Interviewer: The target is the surface presentation of antigens protein SpaS domain protein from Enterobacteriaceae.

Target sequence: MHIEILSEQTKSDIRNSKLVVMNPTHIAIGIYFNPEIAPAPFISLIETNQCALAVRKYANEVGIPTVRDVKLARKLYKTHTKYSFVDFEHLDEVLRLIVWLEQVENTH

Starting minibinder: MRRRRLSPRRRALILFFRYAAAALGDDDGDPIIAALLDDDDDDDFDDEDVQKKYKKLYEKVQSRSSEYAAAIQEDIREPKR

The two are predicted to dock like this:
């Protein structure tokens, strides 16, 4: 995997993401969530195939959590575009993932 | 003795109600948050009134979606880390 195929814009999208949802070899969906800026999760990136693998590698290097959820990655890929808000149909599922991630990180 | 814990579903609802209320200056969600924190079971998630308020609050957020999207994209573009 060669992270040098990622544009500087895509690297910035990754660094600003709360997490990346992965179908490991096929899809990467970045989820931006910063409630100080906006009170809802937002699609920061959508990448496929070789670029999705590079996203996973770069996210790991810069400390952005990646989450394997093949079904959610497919659903978001089919229904969303980059730089759009998560729709109401998928909002609960994405928020639960964010809550779960926060709970795991806060367990001492 | 069993300890009660908020379910992930209930926590997600509380999270959204708190953040959306703060962003909109809207306290319509405060009674729902209080009920969700006090209630002994999760039946309130399936309450039709709770789901209607959840959707209405989401729609209020989305009525400002262009403003929020611009702010997010400015945040992403700024070299700050």
């Amino acid at each position: 995997m060669h992270i040098e195929i990622l544009s500087e814009q895509t690297k910035s999208d990754i660094r600003n993401s709360k997490l990346v949802v992965m179908n490991p070899t096929h899809i990467a969906i970045g989820i931006y969530f910063n409630p100080e800026i906006a009170p809802a999760p937002f699609i920061s990136l959508i990448e496929t195939n070789q670029c999705a693998l590079a996203v996973r590698k770069y996210a790991n290097e810069v400390g952005i959590p990646t989450v394997r959820d093949v079904k959610l990655a497919r659903k978001l890929y089919k229904t969303h575009t980059k730089y759009s808000f998560v729709d109401f149909e998928h909002l609960d599922e994405v928020l639960r993932l964010i809550v779960w991630l926060e709970q795991v990180e806060n367990t001492h | 003795m069993r300890r009660r814990r908020l379910s992930p579903r209930r926590r997600a609802l509380i999270l959204f109600f708190r953040y959306a209320a703060a962003a909109l200056g809207d306290d319509d969600g405060d009674p729902i948050i209080a009920a969700l924190l006090d209630d002994d079971d999760d039946d309130d998630f399936d309450d039709e009134d709770v789901q209607k308020k959840y959707k209405k609050l989401y729609e209020k957020v989305q009525s400002r979606s262009s403003e929020y999207a611009a702010a997010i994209q400015e945040d992403i573009r700024e070299p700050k880390r």

Designer: The structures here are models, so every effect on binding is a prediction rather than a measurement.

Interviewer: Do P8V, R9Q and F16A together reduce the binder's affinity for the target?

Designer: Yes, they reduce predicted affinity, so we keep the starting sequence as the working design. All sit in the binder's first helix. V8 and Q9 both touch target R96, and Q9 removes a like-charge pairing with it. But binder F16 rests against target L91 and L95, whereas alanine only grazes L95. That lost hydrophobic contact is a plausible cause, though it isn't isolated.

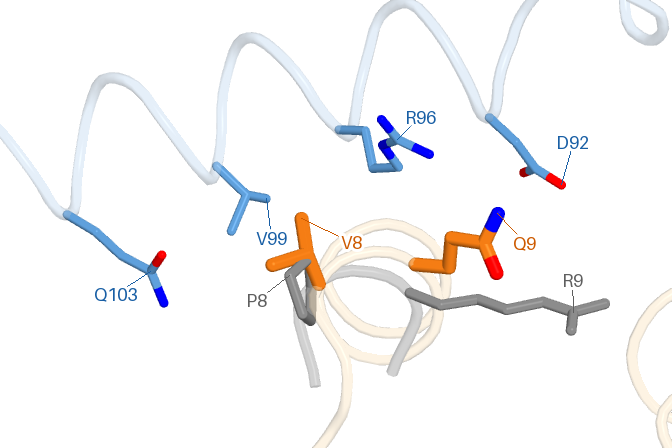
P8V and R9Q near target D92, R96, V99 and Q103, with old side chains gray, new ones orange and target residues blue. Each close-up shows one of several predicted models, with close polar atoms joined by dashes; some don't hold up in repeat predictions, and the text doesn't count them.

Interviewer: Does the variant with R11Q, F16K and A71G gain or lose affinity?

Designer: It loses a great deal of predicted affinity, and the model can't place it reliably. Lysine at binder position 16 would bring a charge to the target's leucines, while glycine at 71 could loosen the binder's fourth helix. Both are inferences.

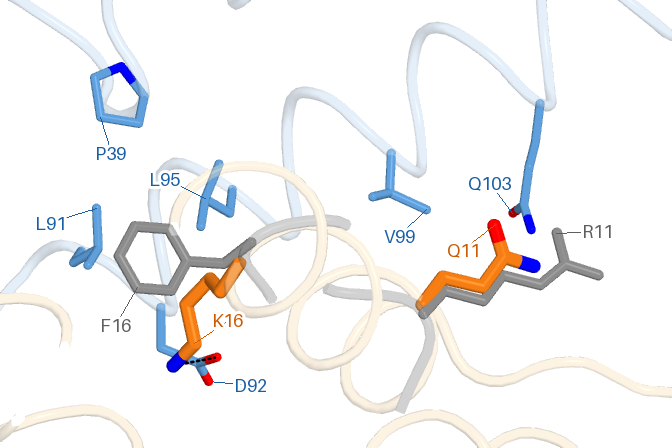
F16K and R11Q with target L91, L95, V99 and Q103.

Interviewer: What's the verdict on R11Q alone?

Designer: Neutral: predicted binding is about the same, and the edit isn't kept. Glutamine preserves arginine's contact with target V99 and adds a hydrogen bond to target Q103, without evident benefit. This points to F16K, A71G or both as the previous round's trouble.

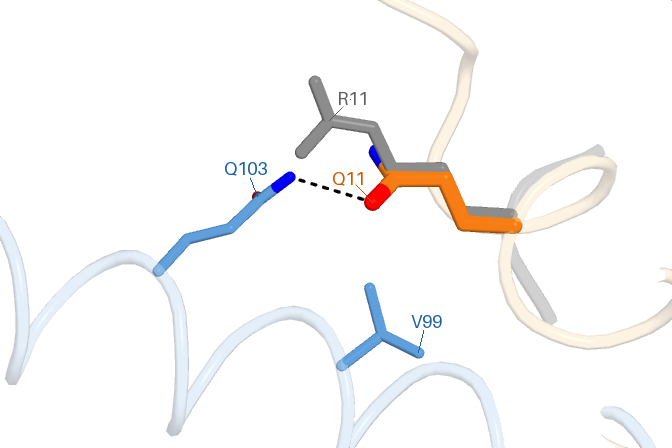
R11Q beside target V99 and Q103.

Interviewer: Following Y54R, how does the binder compare with the working design?

Designer: It's predicted to bind worse. In the binder's fourth helix, Y54 lies against target F88 and L91. Arginine reaches F88 but loses L91, and binder Q62 also loses target F85. A broad aromatic ring probably covers this nonpolar patch better than a flexible, charged chain.

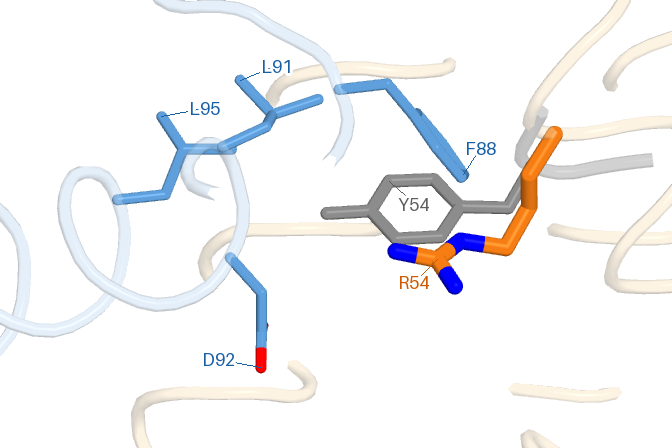
Y54R with target F88, L91, D92 and L95.

Interviewer: Do S65V, I76L and R77E favour or disfavour binding?

Designer: They strongly disfavour it in the prediction, leaving no dependable bound arrangement. In the working design, binder S65 meets target F85, and binder I76 fits against target S12, N16 and Y32. Binder R77 has no lasting contact. Altered side-chain shape could upset either fit, but I can't single out an edit.

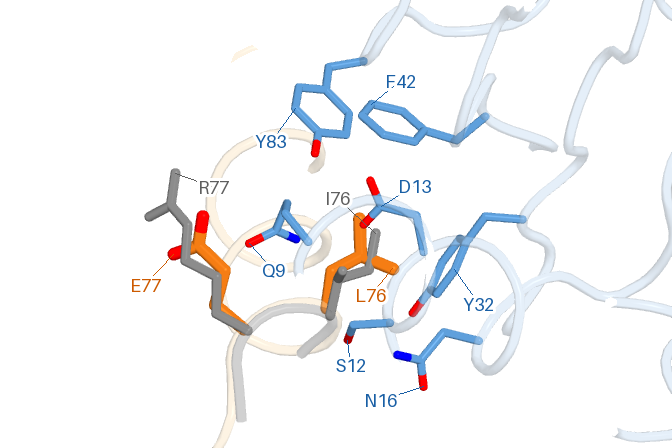
I76L and R77E near target S12, N16, Y32 and Y83.

Interviewer: Assess whether R11E, F16Y and I72E damage binding.

Designer: They do; predicted binding suffers badly, and the binder's placement is uncertain. Binder I72 normally nestles among target Y32, A38, F42 and F85, where burying glutamate's charge would probably be costly. F16Y also brings a hydroxyl toward the target's leucines, and R11E reverses a charge beside target V99.

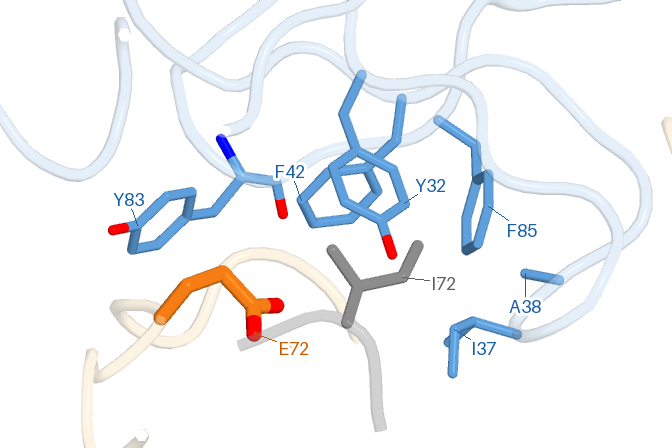
I72E, with the variant laid onto the earlier design's pose, among target Y32, A38, F42 and F85.

Interviewer: Do R11K, A20R and A69D reduce affinity?

Designer: Yes, predicted affinity falls sharply, with no trustworthy model of the complex. R11K is chemically mild. The others replace small binder alanines with charged groups, at 20 near target P39 and at 69 against target F42. Those nonpolar surroundings may suit them poorly.

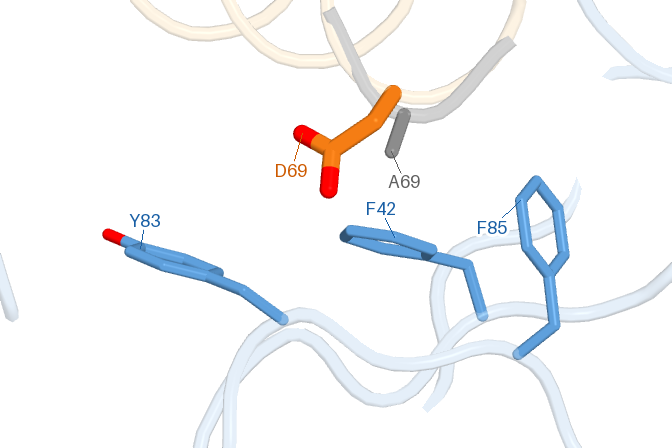
A69D near target F42, Y83 and F85.

Interviewer: With Y19P, A23V and D75E, does the binder gain or lose affinity?

Designer: It loses predicted affinity. Proline at binder position 19 keeps target P35 and P39 but gives up F33, and may distort the first helix. Binder V23 loses alanine's contact with P39. Binder E75 still touches target I37 but lacks aspartate's hydrogen bond to target Y32. New contacts from binder L15 to target L95 and I98 apparently don't compensate.

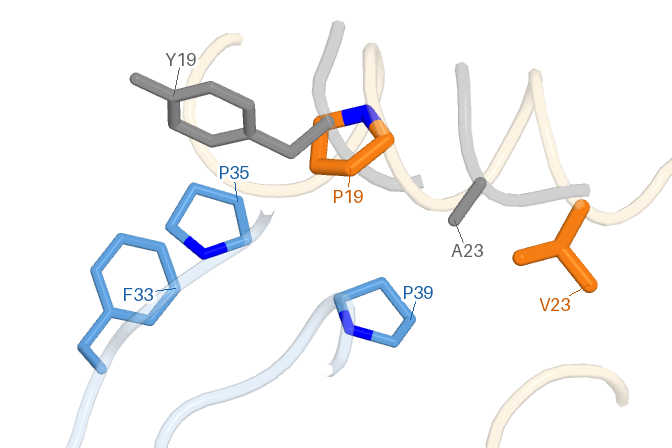
Y19P and A23V beside target F33, P35 and P39.

Interviewer: What's the verdict on Y19W, S65P and D75K?

Designer: Very unfavourable, with much weaker predicted binding and no convincing docked structure. Tryptophan may crowd the target surface around P35 and P39, proline could disrupt the binder's fourth helix, and lysine can't accept a hydrogen bond from target Y32. Any might contribute.

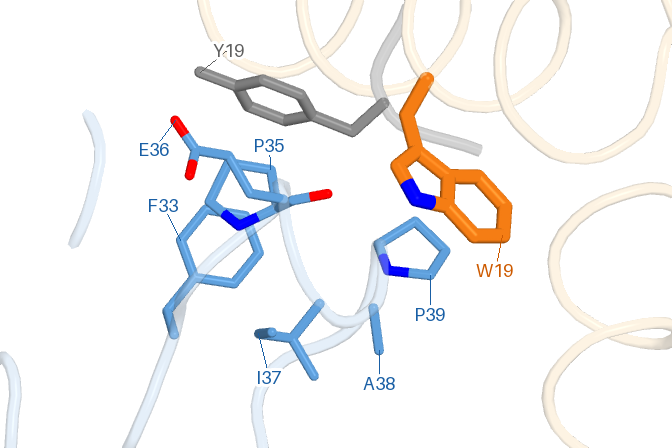
Y19W near target F33, P35 and P39.

Interviewer: Following P8L, how does the binder compare with the working design?

Designer: It's predicted to bind better, so P8L joins the working design. Proline, near the start of the binder's first helix, only brushes target R96 and V99. Leucine settles against both and reaches W100, probably burying more nonpolar surface. Valine, in the first round's combination, made clear contact only with R96.

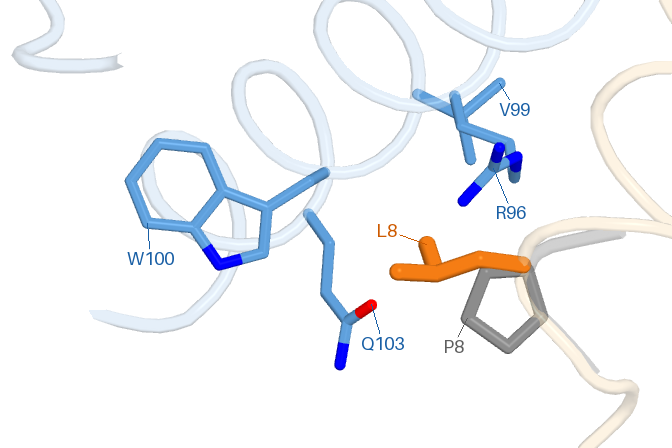
P8L with target R96, V99, W100 and Q103.

Interviewer: Do R11Q, F45L and Q62M favour or disfavour binding?

Designer: They favour predicted binding, and all three are carried forward. Binder Q11 touches target V99 and hydrogen-bonds to Q103, as R11 also does in the P8L design. Binder position 45 has no persistent target contact either way. Binder M62 offers target F85 a less polar partner than glutamine. Elsewhere, binder K80 gains a hydrogen bond to target N16, while binder Y58 loses one to the backbone of target F88. Since R11Q was neutral earlier, methionine is an appealing explanation, but it isn't tested alone.

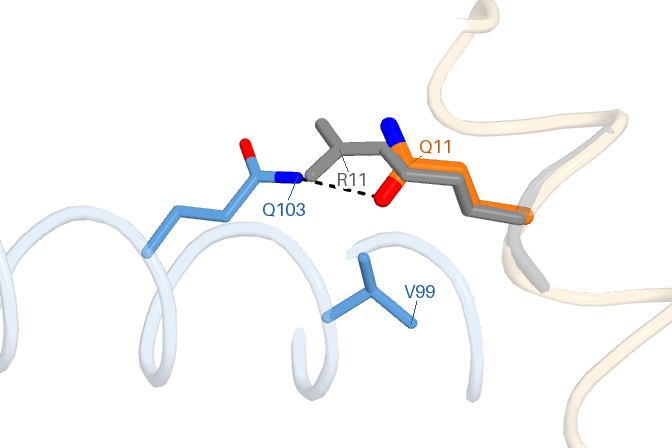
R11Q beside target V99 and Q103.

Interviewer: Assess whether Y68I damages binding.

Designer: It does; predicted binding suffers. Binder Y68 spans target A38, P39 and F85, and isoleucine no longer reaches P39. Binder A69 picks up F85, but binder I76 loses its side-chain contact with target S12, and the bond from binder K80 to target N16 disappears. The ring's reach seems to matter, beyond simple hydrophobicity.

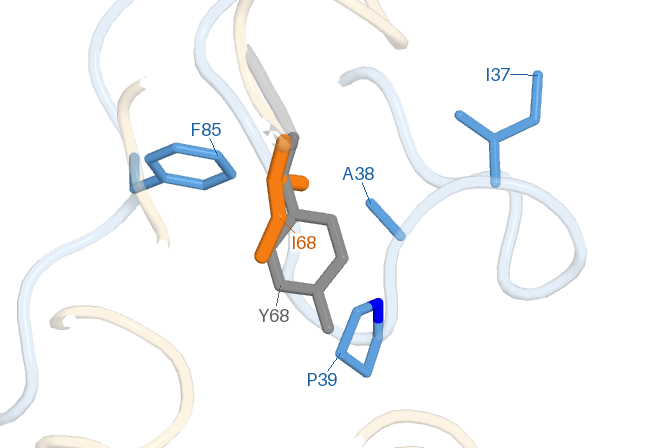
Y68I with target I37, A38, P39 and F85.

Interviewer: Do Y54R, Y68F and I76V reduce affinity?

Designer: Yes, predicted affinity drops steeply. Binder F68 keeps the tyrosine's contacts, but binder R54 again loses target L91. Binder V76 loses target S12, along with the backbone hydrogen bonds that position makes to S12 and N16. Nearby, binder A69 and Q73 lose target F42 and Y83, suggesting this end of the helix sits less snugly.

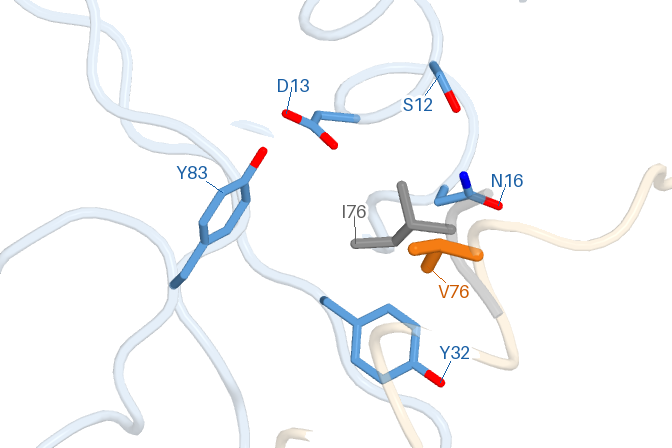
I76V near target S12, N16, Y32 and Y83.

Interviewer: Does Y54R alone gain or lose affinity against the current working design?

Designer: It loses predicted affinity. Arginine retains target F88 and gives up L91, this time with no other contacts changing. That strengthens the inference that the binder's tyrosine matters because it covers both.

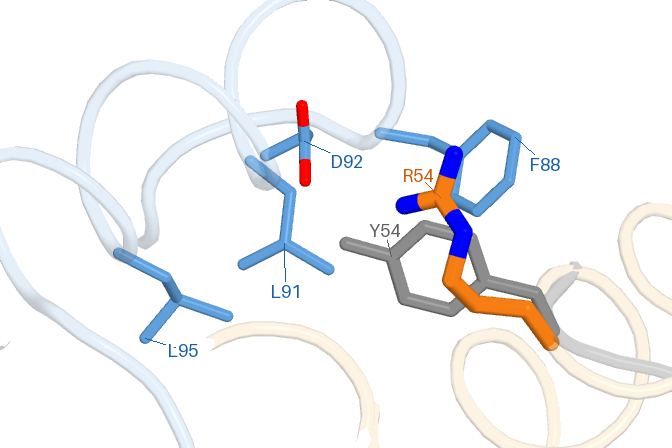
Y54R with target F88, L91, D92 and L95.

Interviewer: What's the verdict on Y54R, A69K and I76V?

Designer: Unfavourable, with weaker predicted binding. Binder R54 and V76 shed the same contacts as before. However, binder K69 keeps target F42, adds Y83 and hydrogen-bonds to its backbone, while binder R9 gains a salt bridge with target D92. These may soften the loss. So position 69 can accommodate a charged residue, perhaps because lysine's long chain carries the charge past the ring.

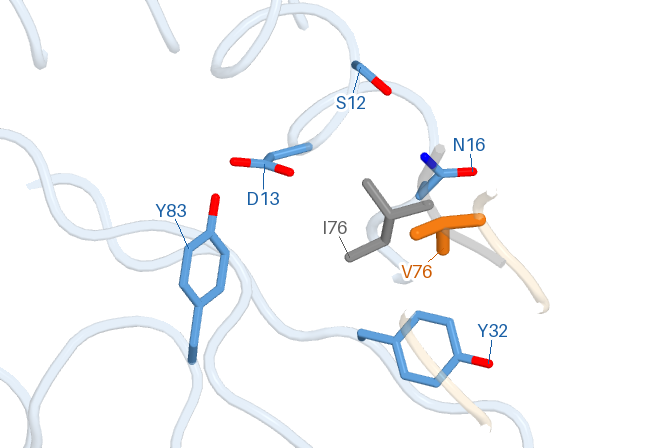
I76V near target S12, N16, Y32 and Y83.

Interviewer: Following K55R, how does the binder compare with the working design?

Designer: It's predicted to bind comparably, and K55 stays. Either residue at this fourth-helix position leans against target F88. Both are long and positively charged, so they probably do the same job.

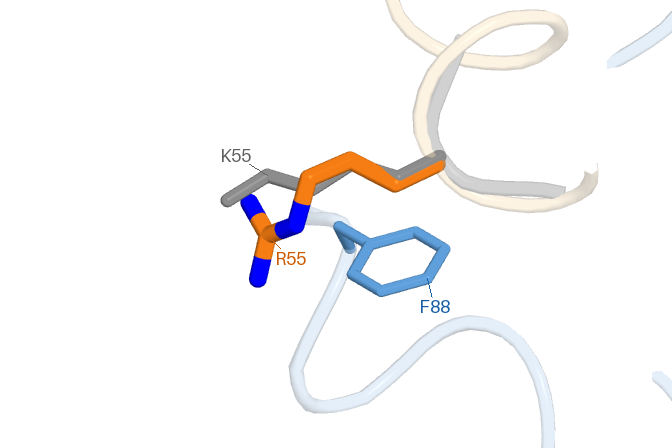
K55R beside target F88.

Interviewer: Do A20W, S65T and I76H favour or disfavour binding?

Designer: They heavily disfavour it in the prediction. Binder W20 gains contact with target P39, A40 and L91, plus a hydrogen bond to P39's backbone, and binder T65 keeps target F85. But binder H76 only skims target N16, abandoning isoleucine's other contacts, and binder Y19, A69 and Q73 lose target P39, F42 and Y83 respectively. Histidine may fit poorly, or tryptophan may push the binder out of position.

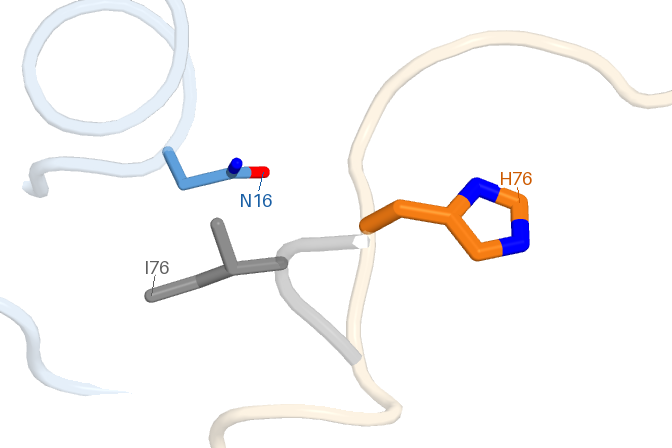
I76H near target N16, with the old binder laid onto the new pose.

Interviewer: Assess whether A35E, Y54R and Q73R damage binding.

Designer: They do; predicted binding weakens. Binder position 35, in the second helix, makes no sustained target contact, and binder R73 touches target Y83 as glutamine does. Binder R54 again misses target L91. Y54R alone gives a similar loss, so it could account for this one.

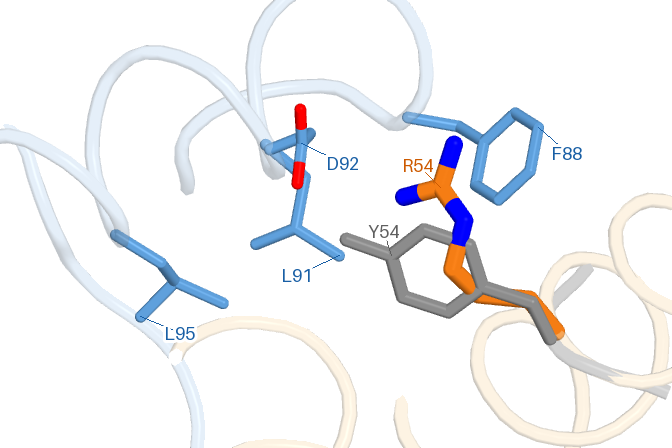
Y54R with target F88, L91, D92 and L95.

Interviewer: Do Y54R, K55R and I76V reduce affinity?

Designer: Yes, they greatly reduce predicted affinity. Binder R54 and R55 both touch target F88, but L91 loses its contact with position 54. Binder V76 again loses target S12 and its backbone hydrogen bonds, while binder A69, Q73 and K80 lose their partners. As K55R alone is neutral and Y54R less harmful, I76V probably adds to the damage, though adjacent arginines could also interfere with each other.

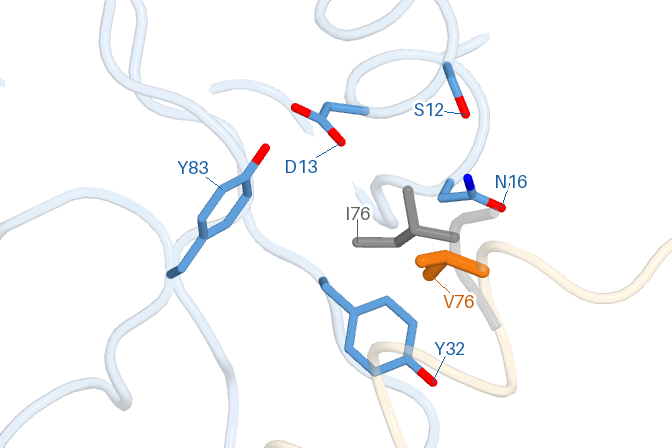
I76V near target S12, N16, Y32 and Y83.

Interviewer: Which design comes out best overall?

Designer: The working design carrying P8L, R11Q, F45L and Q62M. It's predicted to bind far better than the start, with a confidently modelled interface.

Final sequence: MRRRRLSLRRQALILFFRYAAAALGDDDGDPIIAALLDDDDDDDLDDEDVQKKYKKLYEKVMSRSSEYAAAIQEDIREPKR

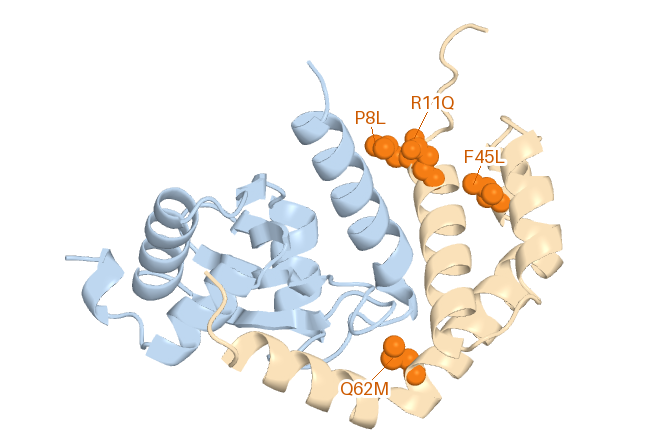
The final complex, with the target pale blue, the binder pale orange and side chains that differ from the start shown as orange spheres.

Interviewer: What does this target want from a binder?

Designer: The predictions favour broad nonpolar coverage from the binder's first and fourth helices. Single edits give the firmest guidance: leucine at binder position 8 for target R96, V99 and W100, tyrosine at 54 for target F88 and L91, and tyrosine's reach at 68 for target A38, P39 and F85.

Combined edits suggest keeping the binder's aromatic F16 and Y19, hydrophobic M62, branched I72 and I76, and D75 for its hydrogen bond to target Y32. Binder Y58 also lies across target F88 and L91, though it is never varied. There's more freedom at binder position 11, with arginine or glutamine, and at 55, with lysine or arginine.

The predictions argue against arginine at binder position 54 and isoleucine at 68. More tentatively, they discourage shrinking 16 or 76, placing charge at 16 or 72, and putting proline inside either contacting helix. An extra hydrogen bond or contact doesn't ensure better predicted binding, especially when existing nonpolar contacts are lost.